Engineer: What stands out at this site?

Analyst: A proline in a loop of the target, archaeal translation initiation factor 2 subunit beta, with a histidine and charged side chains nearby. Every structure and outcome here is computed, not measured.

Engineer: The target is: MLKRARAALPEKTLAYERFEPPVPETQIQGSKTILRNFELICTKLRREPALLSKYLSKELAVPATIDGGKLILHGKVYDRMLNEKLSNFISSYVVCKECKRPDTKLVDGAHGIRTLVCEACGARAPAK

Our starting minibinder, the first template, is: GSDEDEQLLEFFIDFFDDFDDLDDLDDEDDEVMQRAIRMYANFLRIFGNRESRRARRRLRRYFIRKFGRRKFRRIRRRARRLLRQ

Backbone model:
């Protein structure tokens, strides 16, 4: 009797296999770039806005402020570069390196070292 | 506004406070040094007017206290060069 492998697939596994990363909604206003759905992105990634804001600001070398669920980048940032940095954040700090599920958290350790902990498979990996 | 300017000033102070590894900034090709230069250039772009003199003085004092006058002058010089491009 080998039929159980297919019928027993968890609904959570199928949902995470179809994980679609959030798509930034940006608008350039003069010398600024407004990420309008910043709060939604943080919620979908289950990460604090301050963490993602700091990451994007550092990677883009552009100052960032948060206003009403939006991220205000104080410089012109084209969609391709923003998407690249967000994608790198997701692959490095959100998606589990073992099971590829996004159900993870960052755990602070000594000396500013963080660990990516997967809540789906239990894998642990260093993150910086 | 005034709230946005204060939030931005706090952002710049916090950004440079996180640079504990700026102790050896003699290599202009270092990615950390390049990010510091670009960020200071952005600070000067935003806070370069006469009305922002207090903000510039505050960040300058903070930067010199943390990294020393030599590193401040080097980064400021490079940032000014970048702004002219």
């Amino acid at each position: 009797m080998l039929k159980r492998a297919r019928a027993a697939l968890p609904e959570k596994t199928l949902a995470y296999e179809r994980f679609e990363p959030p798509v930034p909604e940006t608008q350039i206003q003069g010398s600024k770039t407004i990420l309008r759905n910043f709060e939604l992105i943080c919620t979908k990634l289950r990460r604090e806005p301050a963490l993602l804001s700091k990451y994007l600001s550092k990677e883009l070398a552009v100052p960032a402020t948060i206003d009403g669920g939006k991220l205000i980048l104080h410089g012109k940032v084209y969609d391709r570069m923003l998407n690249e940095k967000l994608s790198n954040f997701i692959s490095s700090y959100v998606v589990c390196k073992e099971c590829k599920r996004p159900d993870t958290k960052l755990v602070d350790g000594a000396h500013g070292i963080r660990t990516l902990v997967c809540e789906a498979c239990g894998a642990r990996a260093p993150a910086k | 506004g005034s709230d946005e300017d204060e939030q931005l000033l706090e952002f710049f102070i916090d950004f440079f406070d996180d640079f504990d590894d700026l102790d050896d900034l003699d290599d202009e090709d270092d990615e950390v040094m390049q990010r510091a230069i670009r960020m200071y250039a952005n600070f000067l772009r935003i806070f370069g007017n006469r009305e922002s003199r207090r903000a510039r003085r505050r960040l300058r004092r903070y930067f010199i206290r943390k990294f020393g006058r030599r590193k401040f002058r080097r980064i400021r010089r490079r940032a000014r060069r970048l702004l002219r491009q």

How would p.Gln7Tyr + p.Phe15Asn + p.Met39Gln + p.Ile46Val change the interaction? Binder Gln7 rests on target Thr65, Phe15 on Lys58, and Met39 on Ala61, Val62 and Pro63, while Ile46 grazes Pro63 and His74.

Analyst: It would weaken it greatly, by prediction, and no reliable pose emerges. Turning two nonpolar contacts polar may be costly, but the mutations can't be judged separately.

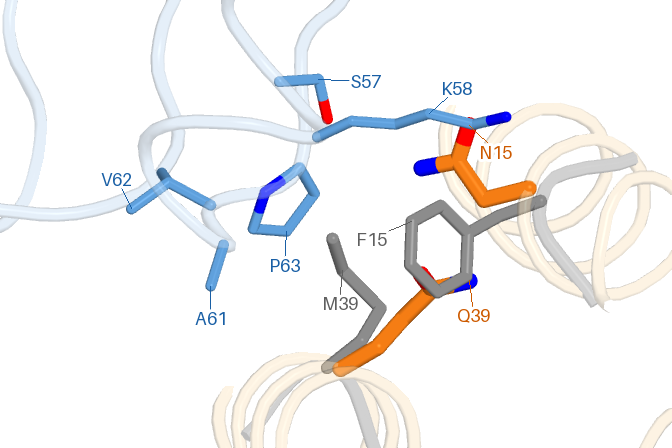
Binder p.Met39Gln and p.Phe15Asn, overlaid on the template's pose near target Lys58, Ala61, Val62 and Pro63, with old side chains gray, new ones orange and target residues blue. In every panel, a dashed line is a polar contact in that particular model; the discussion ignores those that don't recur across predictions.

Engineer: I need something at least as good as the template. Does p.Phe11Met + p.Arg35Tyr clear that bar? Binder Phe11 lies against target Ser57, Pro63 and Ala64, and Arg35 forms a salt bridge with Glu59.

Analyst: No, it is predicted to fall short, with its placement uncertain. Tyrosine has no positive charge to offer target Glu59, which may contribute.

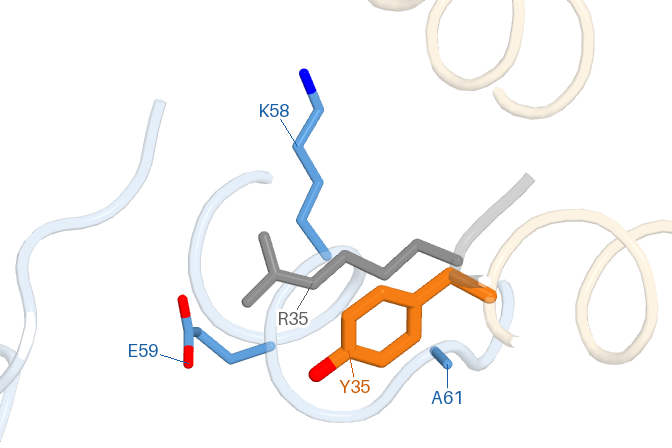
Binder p.Arg35Tyr beside target Lys58, Glu59 and Ala61.

Engineer: Starting from those same contacts, is binding better after p.Phe11Leu + p.Arg35Lys, or not?

Analyst: Better, yes, as modelled, and this becomes the template. Binder Leu11 sits on target Pro63 and Lys35 keeps the Glu59 salt bridge, though binder Asn42 stops leaning on Pro63. Both mutations preserve the side chain's character, but the contacts don't explain the gain.

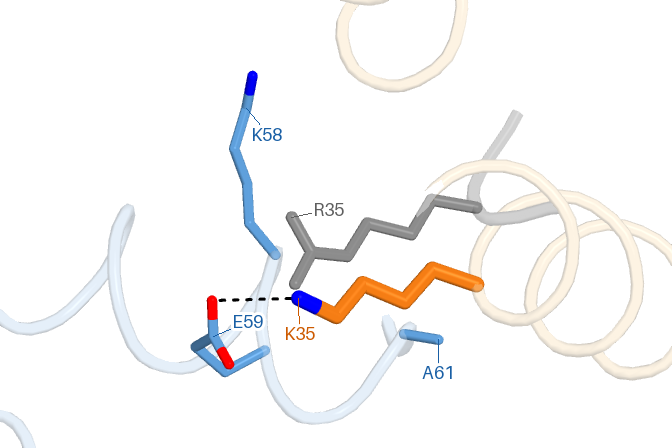
Binder p.Arg35Lys beside target Lys58, Glu59 and Ala61.

Engineer: Does p.Asp18Ala + p.Asn42Gln hold the target more tightly? Binder Asp18 pairs with target Lys54, and Asn42 hydrogen-bonds to the Ala61 backbone.

Analyst: Seemingly not; its predicted grip loosens sharply, leaving no trustworthy pose. Alanine can't form a salt bridge, and glutamine may be too long for that backbone bond.

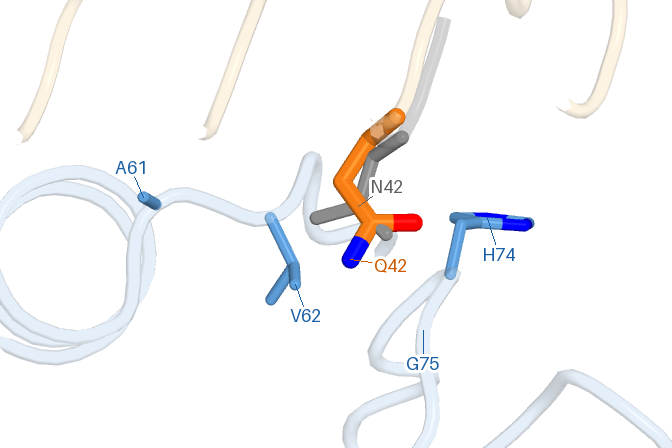
Binder p.Asn42Gln near target Ala61, Val62 and His74.

Engineer: What would p.Asp18Gln + p.Arg45His do? Besides that Lys54 bridge, it affects binder Arg45's hydrogen bond to the target His74 backbone.

Analyst: It would weaken the modelled interaction. Binder Gln18 hydrogen-bonds to target Lys58 instead, His45 only brushes Ser31, and Lys35 adds contact with Ala61. These probably don't make up for the lost charge pair and arginine's reach.

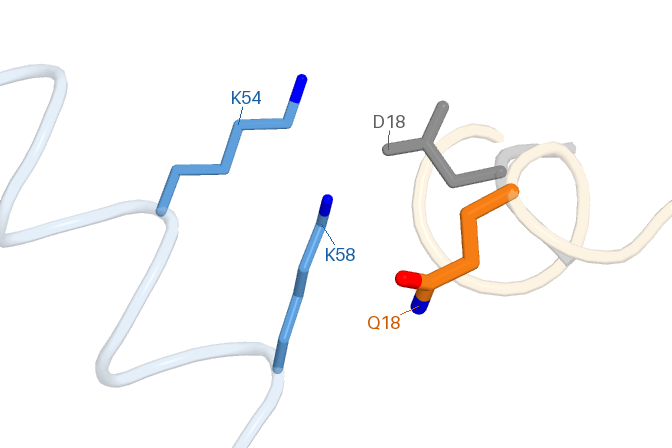
Binder p.Asp18Gln with target Lys54 and Lys58.

Engineer: Does p.Glu10Gln + p.Phe19Tyr + p.Asp24Glu + p.Phe72Leu meet the template's standard? None of these binder residues steadily touches the target.

Analyst: Yes, and it surpasses it in the prediction, becoming the template. The replacements make no steady contact either, and binder Glu31 now approaches the like-charged target Glu59. The interface offers no explanation.

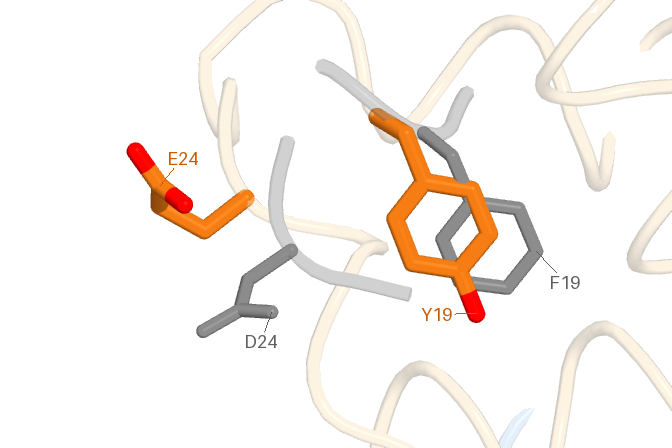
Binder p.Phe19Tyr and p.Asp24Glu, with no target residue near enough to draw.

Engineer: Is binding better after p.Phe12Val + p.Arg45Tyr? Binder Phe12 packs against target Pro63, and Arg45 now bonds to Ser31 as well as the His74 backbone.

Analyst: No, it's predicted to be much worse. Binder Val12 hardly reaches Pro63, and Tyr45 rests on target Ser31 without either hydrogen bond. Binder Phe15 gains a backbone bond to target Lys58 and Ile46 meets His74, apparently too little compensation.

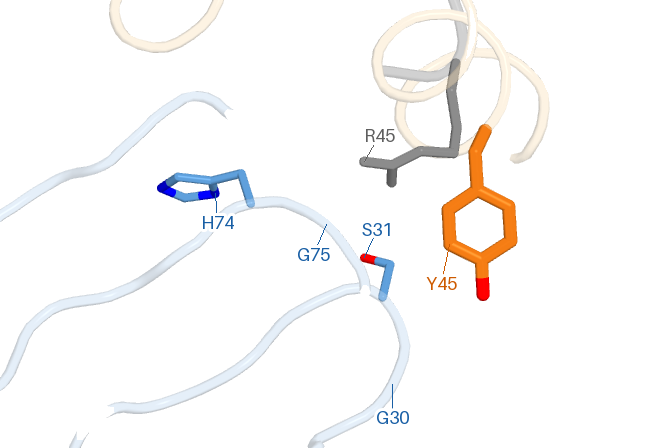
Binder p.Arg45Tyr near target Ser31, His74 and Gly75.

Engineer: Does p.Leu8Gly + p.Asp18Asn grip harder? Binder Leu8 covers target Pro63 and His74, and Asp18 still pairs with Lys54.

Analyst: Seemingly not; the computed grip is far looser, with no dependable pose. Glycine removes the packing side chain and may destabilize the first helix, while asparagine keeps aspartate's shape without its charge.

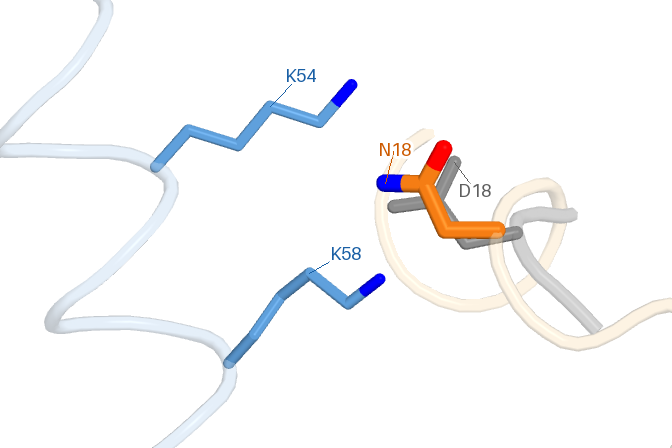
Binder p.Asp18Asn, overlaid on the template's pose beside target Lys54 and Lys58.

Engineer: How would p.Phe15Trp + p.Glu31Gln alter things? Binder Phe15 lies along target Lys58, and Glu31 is near Glu59.

Analyst: It likely wouldn't change predicted binding, so the template stays. Binder Trp15 spreads over target Ser57, Lys58 and Ala61 and hydrogen-bonds to the Ser57 backbone. Binder Gln31 makes no steady contact, and Arg45 loses its bond to target His74. Gains and losses may cancel.

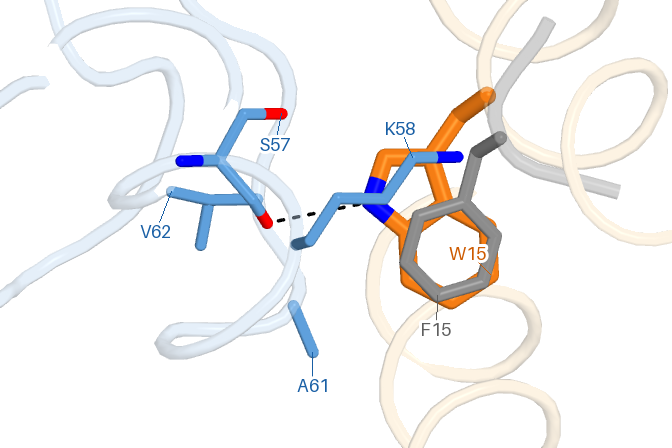
Binder p.Phe15Trp against target Ser57, Lys58 and Ala61.

Engineer: Is p.Glu31Ile + p.Asn42Gly at least the template's equal? Binder Glu31 faces target Glu59, and Asn42 bonds to the Ala61 backbone.

Analyst: No, it falls far short in the prediction. Binder Ile31 has no steady partner, Gly42 just skims target Pro63, and Lys35 packs less on Glu59, though binder Leu8 and Ile46 gain packing. Since the earlier Glu31 replacement was tolerated, I suspect the missing Asn42 bond.

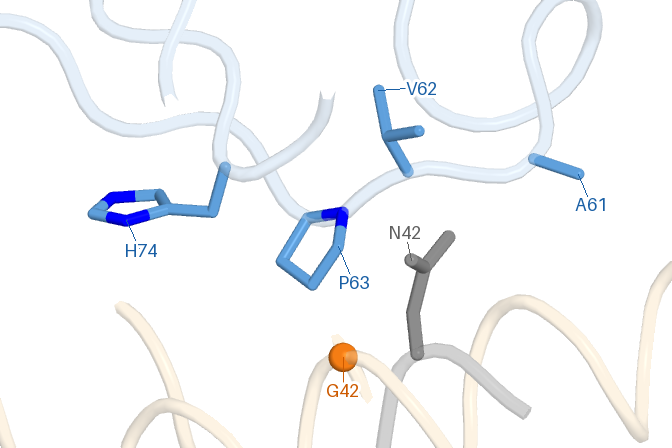
Binder p.Asn42Gly near target Ala61, Val62 and Pro63.

Engineer: Does binding improve with p.Leu8His + p.Leu11Trp, or not? Both binder leucines touch target Pro63, and Leu8 also meets His74.

Analyst: It doesn't; it's modelled as worse. Binder Trp11 spans Pro63 and His74, while His8 has no lasting contact. The bulky ring may displace its neighbour, or histidine may be too polar here.

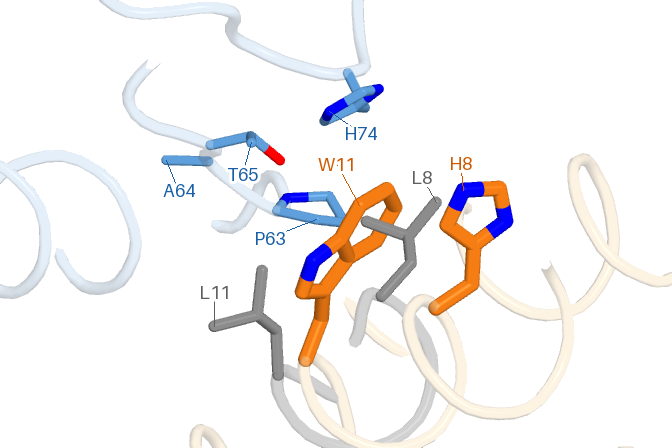
Binder p.Leu11Trp and p.Leu8His near target Pro63, Thr65 and His74.

Engineer: Does p.Leu8Ile + p.Glu31Ala + p.Lys35Asn + p.Ile46Val hold on more tightly? Binder Leu8 and, faintly, Ile46 touch target Pro63 and His74. Binder Glu31 is near target Glu59, which Lys35 bridges while touching Ala61.

Analyst: Seemingly not; the expected hold weakens greatly. Binder Ile8 and Val46 retain only target His74, Ala31 has no steady contact, and Arg45 loses its His74 bond. Binder Asn35 bonds to the target Lys58 backbone instead of Glu59. Losing that salt bridge and some proline coverage could both matter.

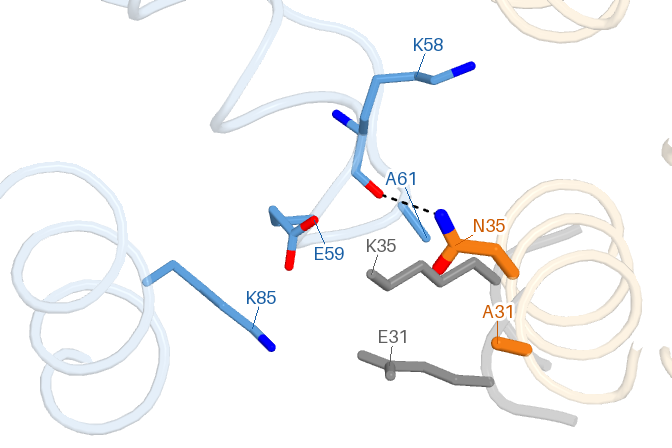
Binder p.Lys35Asn and p.Glu31Ala near target Lys58, Glu59 and Ala61.

Engineer: What effect would p.Gln7Lys + p.Leu11Ala + p.Asp30Ser + p.Ala79Gly have? Of these binder residues, only Leu11 has a steady contact, with target Pro63.

Analyst: Likely none on predicted binding, and the template stands. Binder Lys7 brushes target Thr65 and Ile66, Ala11 grazes Pro63 and Ala64, and the other two remain out of contact. Binder Phe15 and Asp18 add packing on target Ser57 and Lys54, respectively. Position 11 apparently needn't be large.

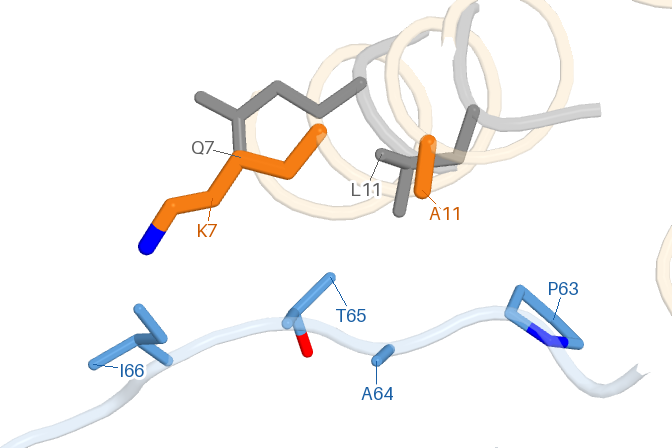
Binder p.Leu11Ala and p.Gln7Lys near target Pro63, Ala64, Thr65 and Ile66.

Engineer: Does p.Val32Glu + p.Ala55Leu clear the bar? Neither binder residue, in the second and third helices, has a steady target contact.

Analyst: Yes, it is predicted to surpass the template, and replaces it. Binder Glu32 takes Glu31's place near target Glu59, and Leu55 makes no steady contact. Nearby like charges don't explain a gain; an effect on the binder's fold is possible.

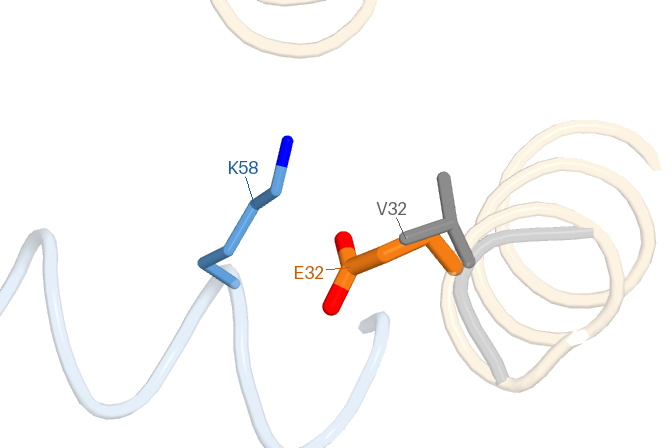
Binder p.Val32Glu near target Lys58.

Engineer: Is binding better after p.Leu8Phe + p.Arg45Phe? Binder Leu8 rests on target His74, whose backbone Arg45 bonds to.

Analyst: No, computed binding is worse. Binder Phe8 keeps His74, but Phe45 lies on target Ser31 and its side chain can't hydrogen-bond. Binder Leu11 also leaves target Pro63, and Glu31 nears Glu59 again. Rings may be poor substitutes for arginine here.

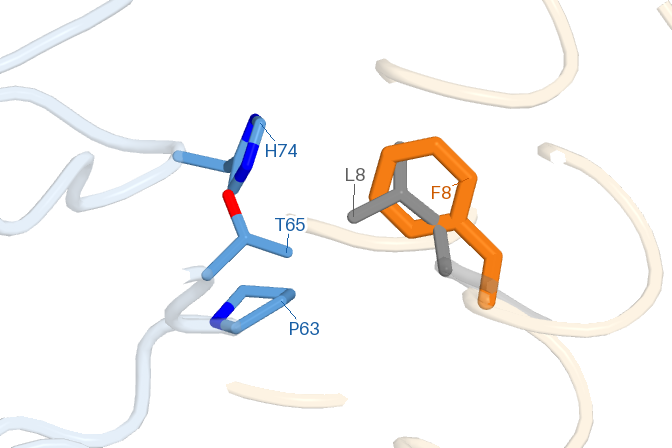
Binder p.Leu8Phe near target Pro63, Thr65 and His74.

Engineer: Does p.Glu4Leu + p.Met39Phe tighten the hold? Binder Glu4 forms a salt bridge with target Lys32, and Met39 covers Ala61, Val62 and Pro63.

Analyst: Seemingly not; the predicted grip loosens greatly. Binder Leu4 rests on target Thr65, giving up the bridge. Binder Phe39 covers the same loop, but Phe12 loses target Pro63 and Leu8 moves from His74 to Thr65. The lost charge or the stiffer ring may shift the first helix.

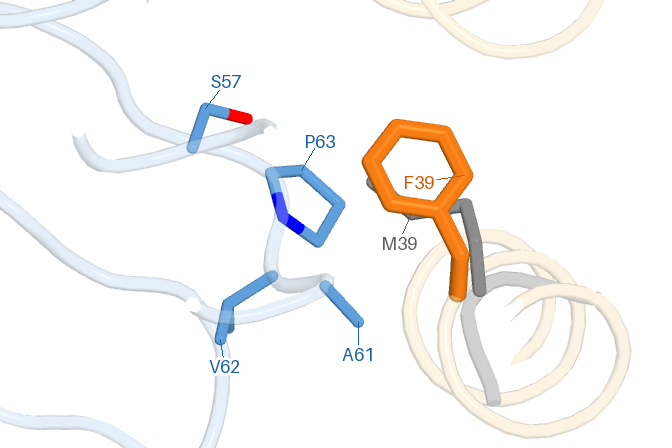
Binder p.Met39Phe against target Ala61, Val62 and Pro63.

Engineer: Which design comes out best?

Analyst: The one carrying p.Glu10Gln + p.Phe11Leu + p.Phe19Tyr + p.Asp24Glu + p.Val32Glu + p.Arg35Lys + p.Ala55Leu + p.Phe72Leu. It is predicted to bind far better than the start, with a confidently modelled interface in which binder Tyr19 joins Phe15 on target Lys58.

Its sequence is: GSDEDEQLLQLFIDFFDDYDDLDELDDEDDEEMQKAIRMYANFLRIFGNRESRRLRRRLRRYFIRKFGRRKLRRIRRRARRLLRQ

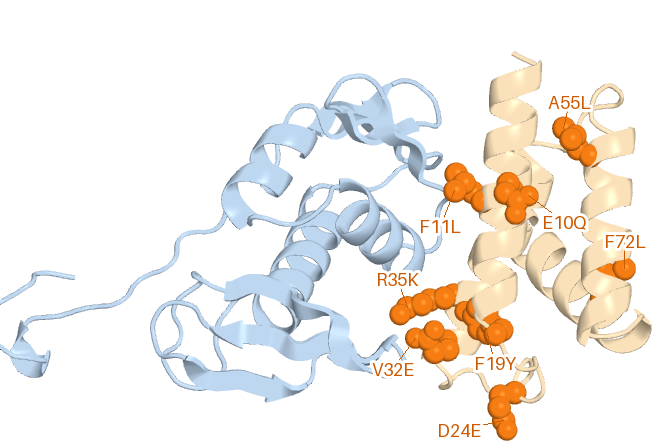
The final complex, with the target pale blue, the binder pale orange and side chains differing from the start as orange spheres.

Engineer: So what does this target want?

Analyst: The predictions favor nonpolar cover for target Pro63 and its surroundings: binder Phe12, flexible Met39, a modest side chain at 11, and Leu8 against His74. An aromatic at binder position 15 suits target Lys58.

Around that patch, they favor opposite charges: binder Glu4 for target Lys32, Lys35 for Glu59, and Asp18 near Lys54, although that last bridge is absent from the final model. Binder Asn42 and Arg45 supply hydrogen bonds to the target backbone at Ala61 and His74.

They disfavor neutralizing those charges, replacing Leu8 or Asn42, shrinking Phe12, and putting rings at 45. Because mutations always came in groups, each preference remains an inference.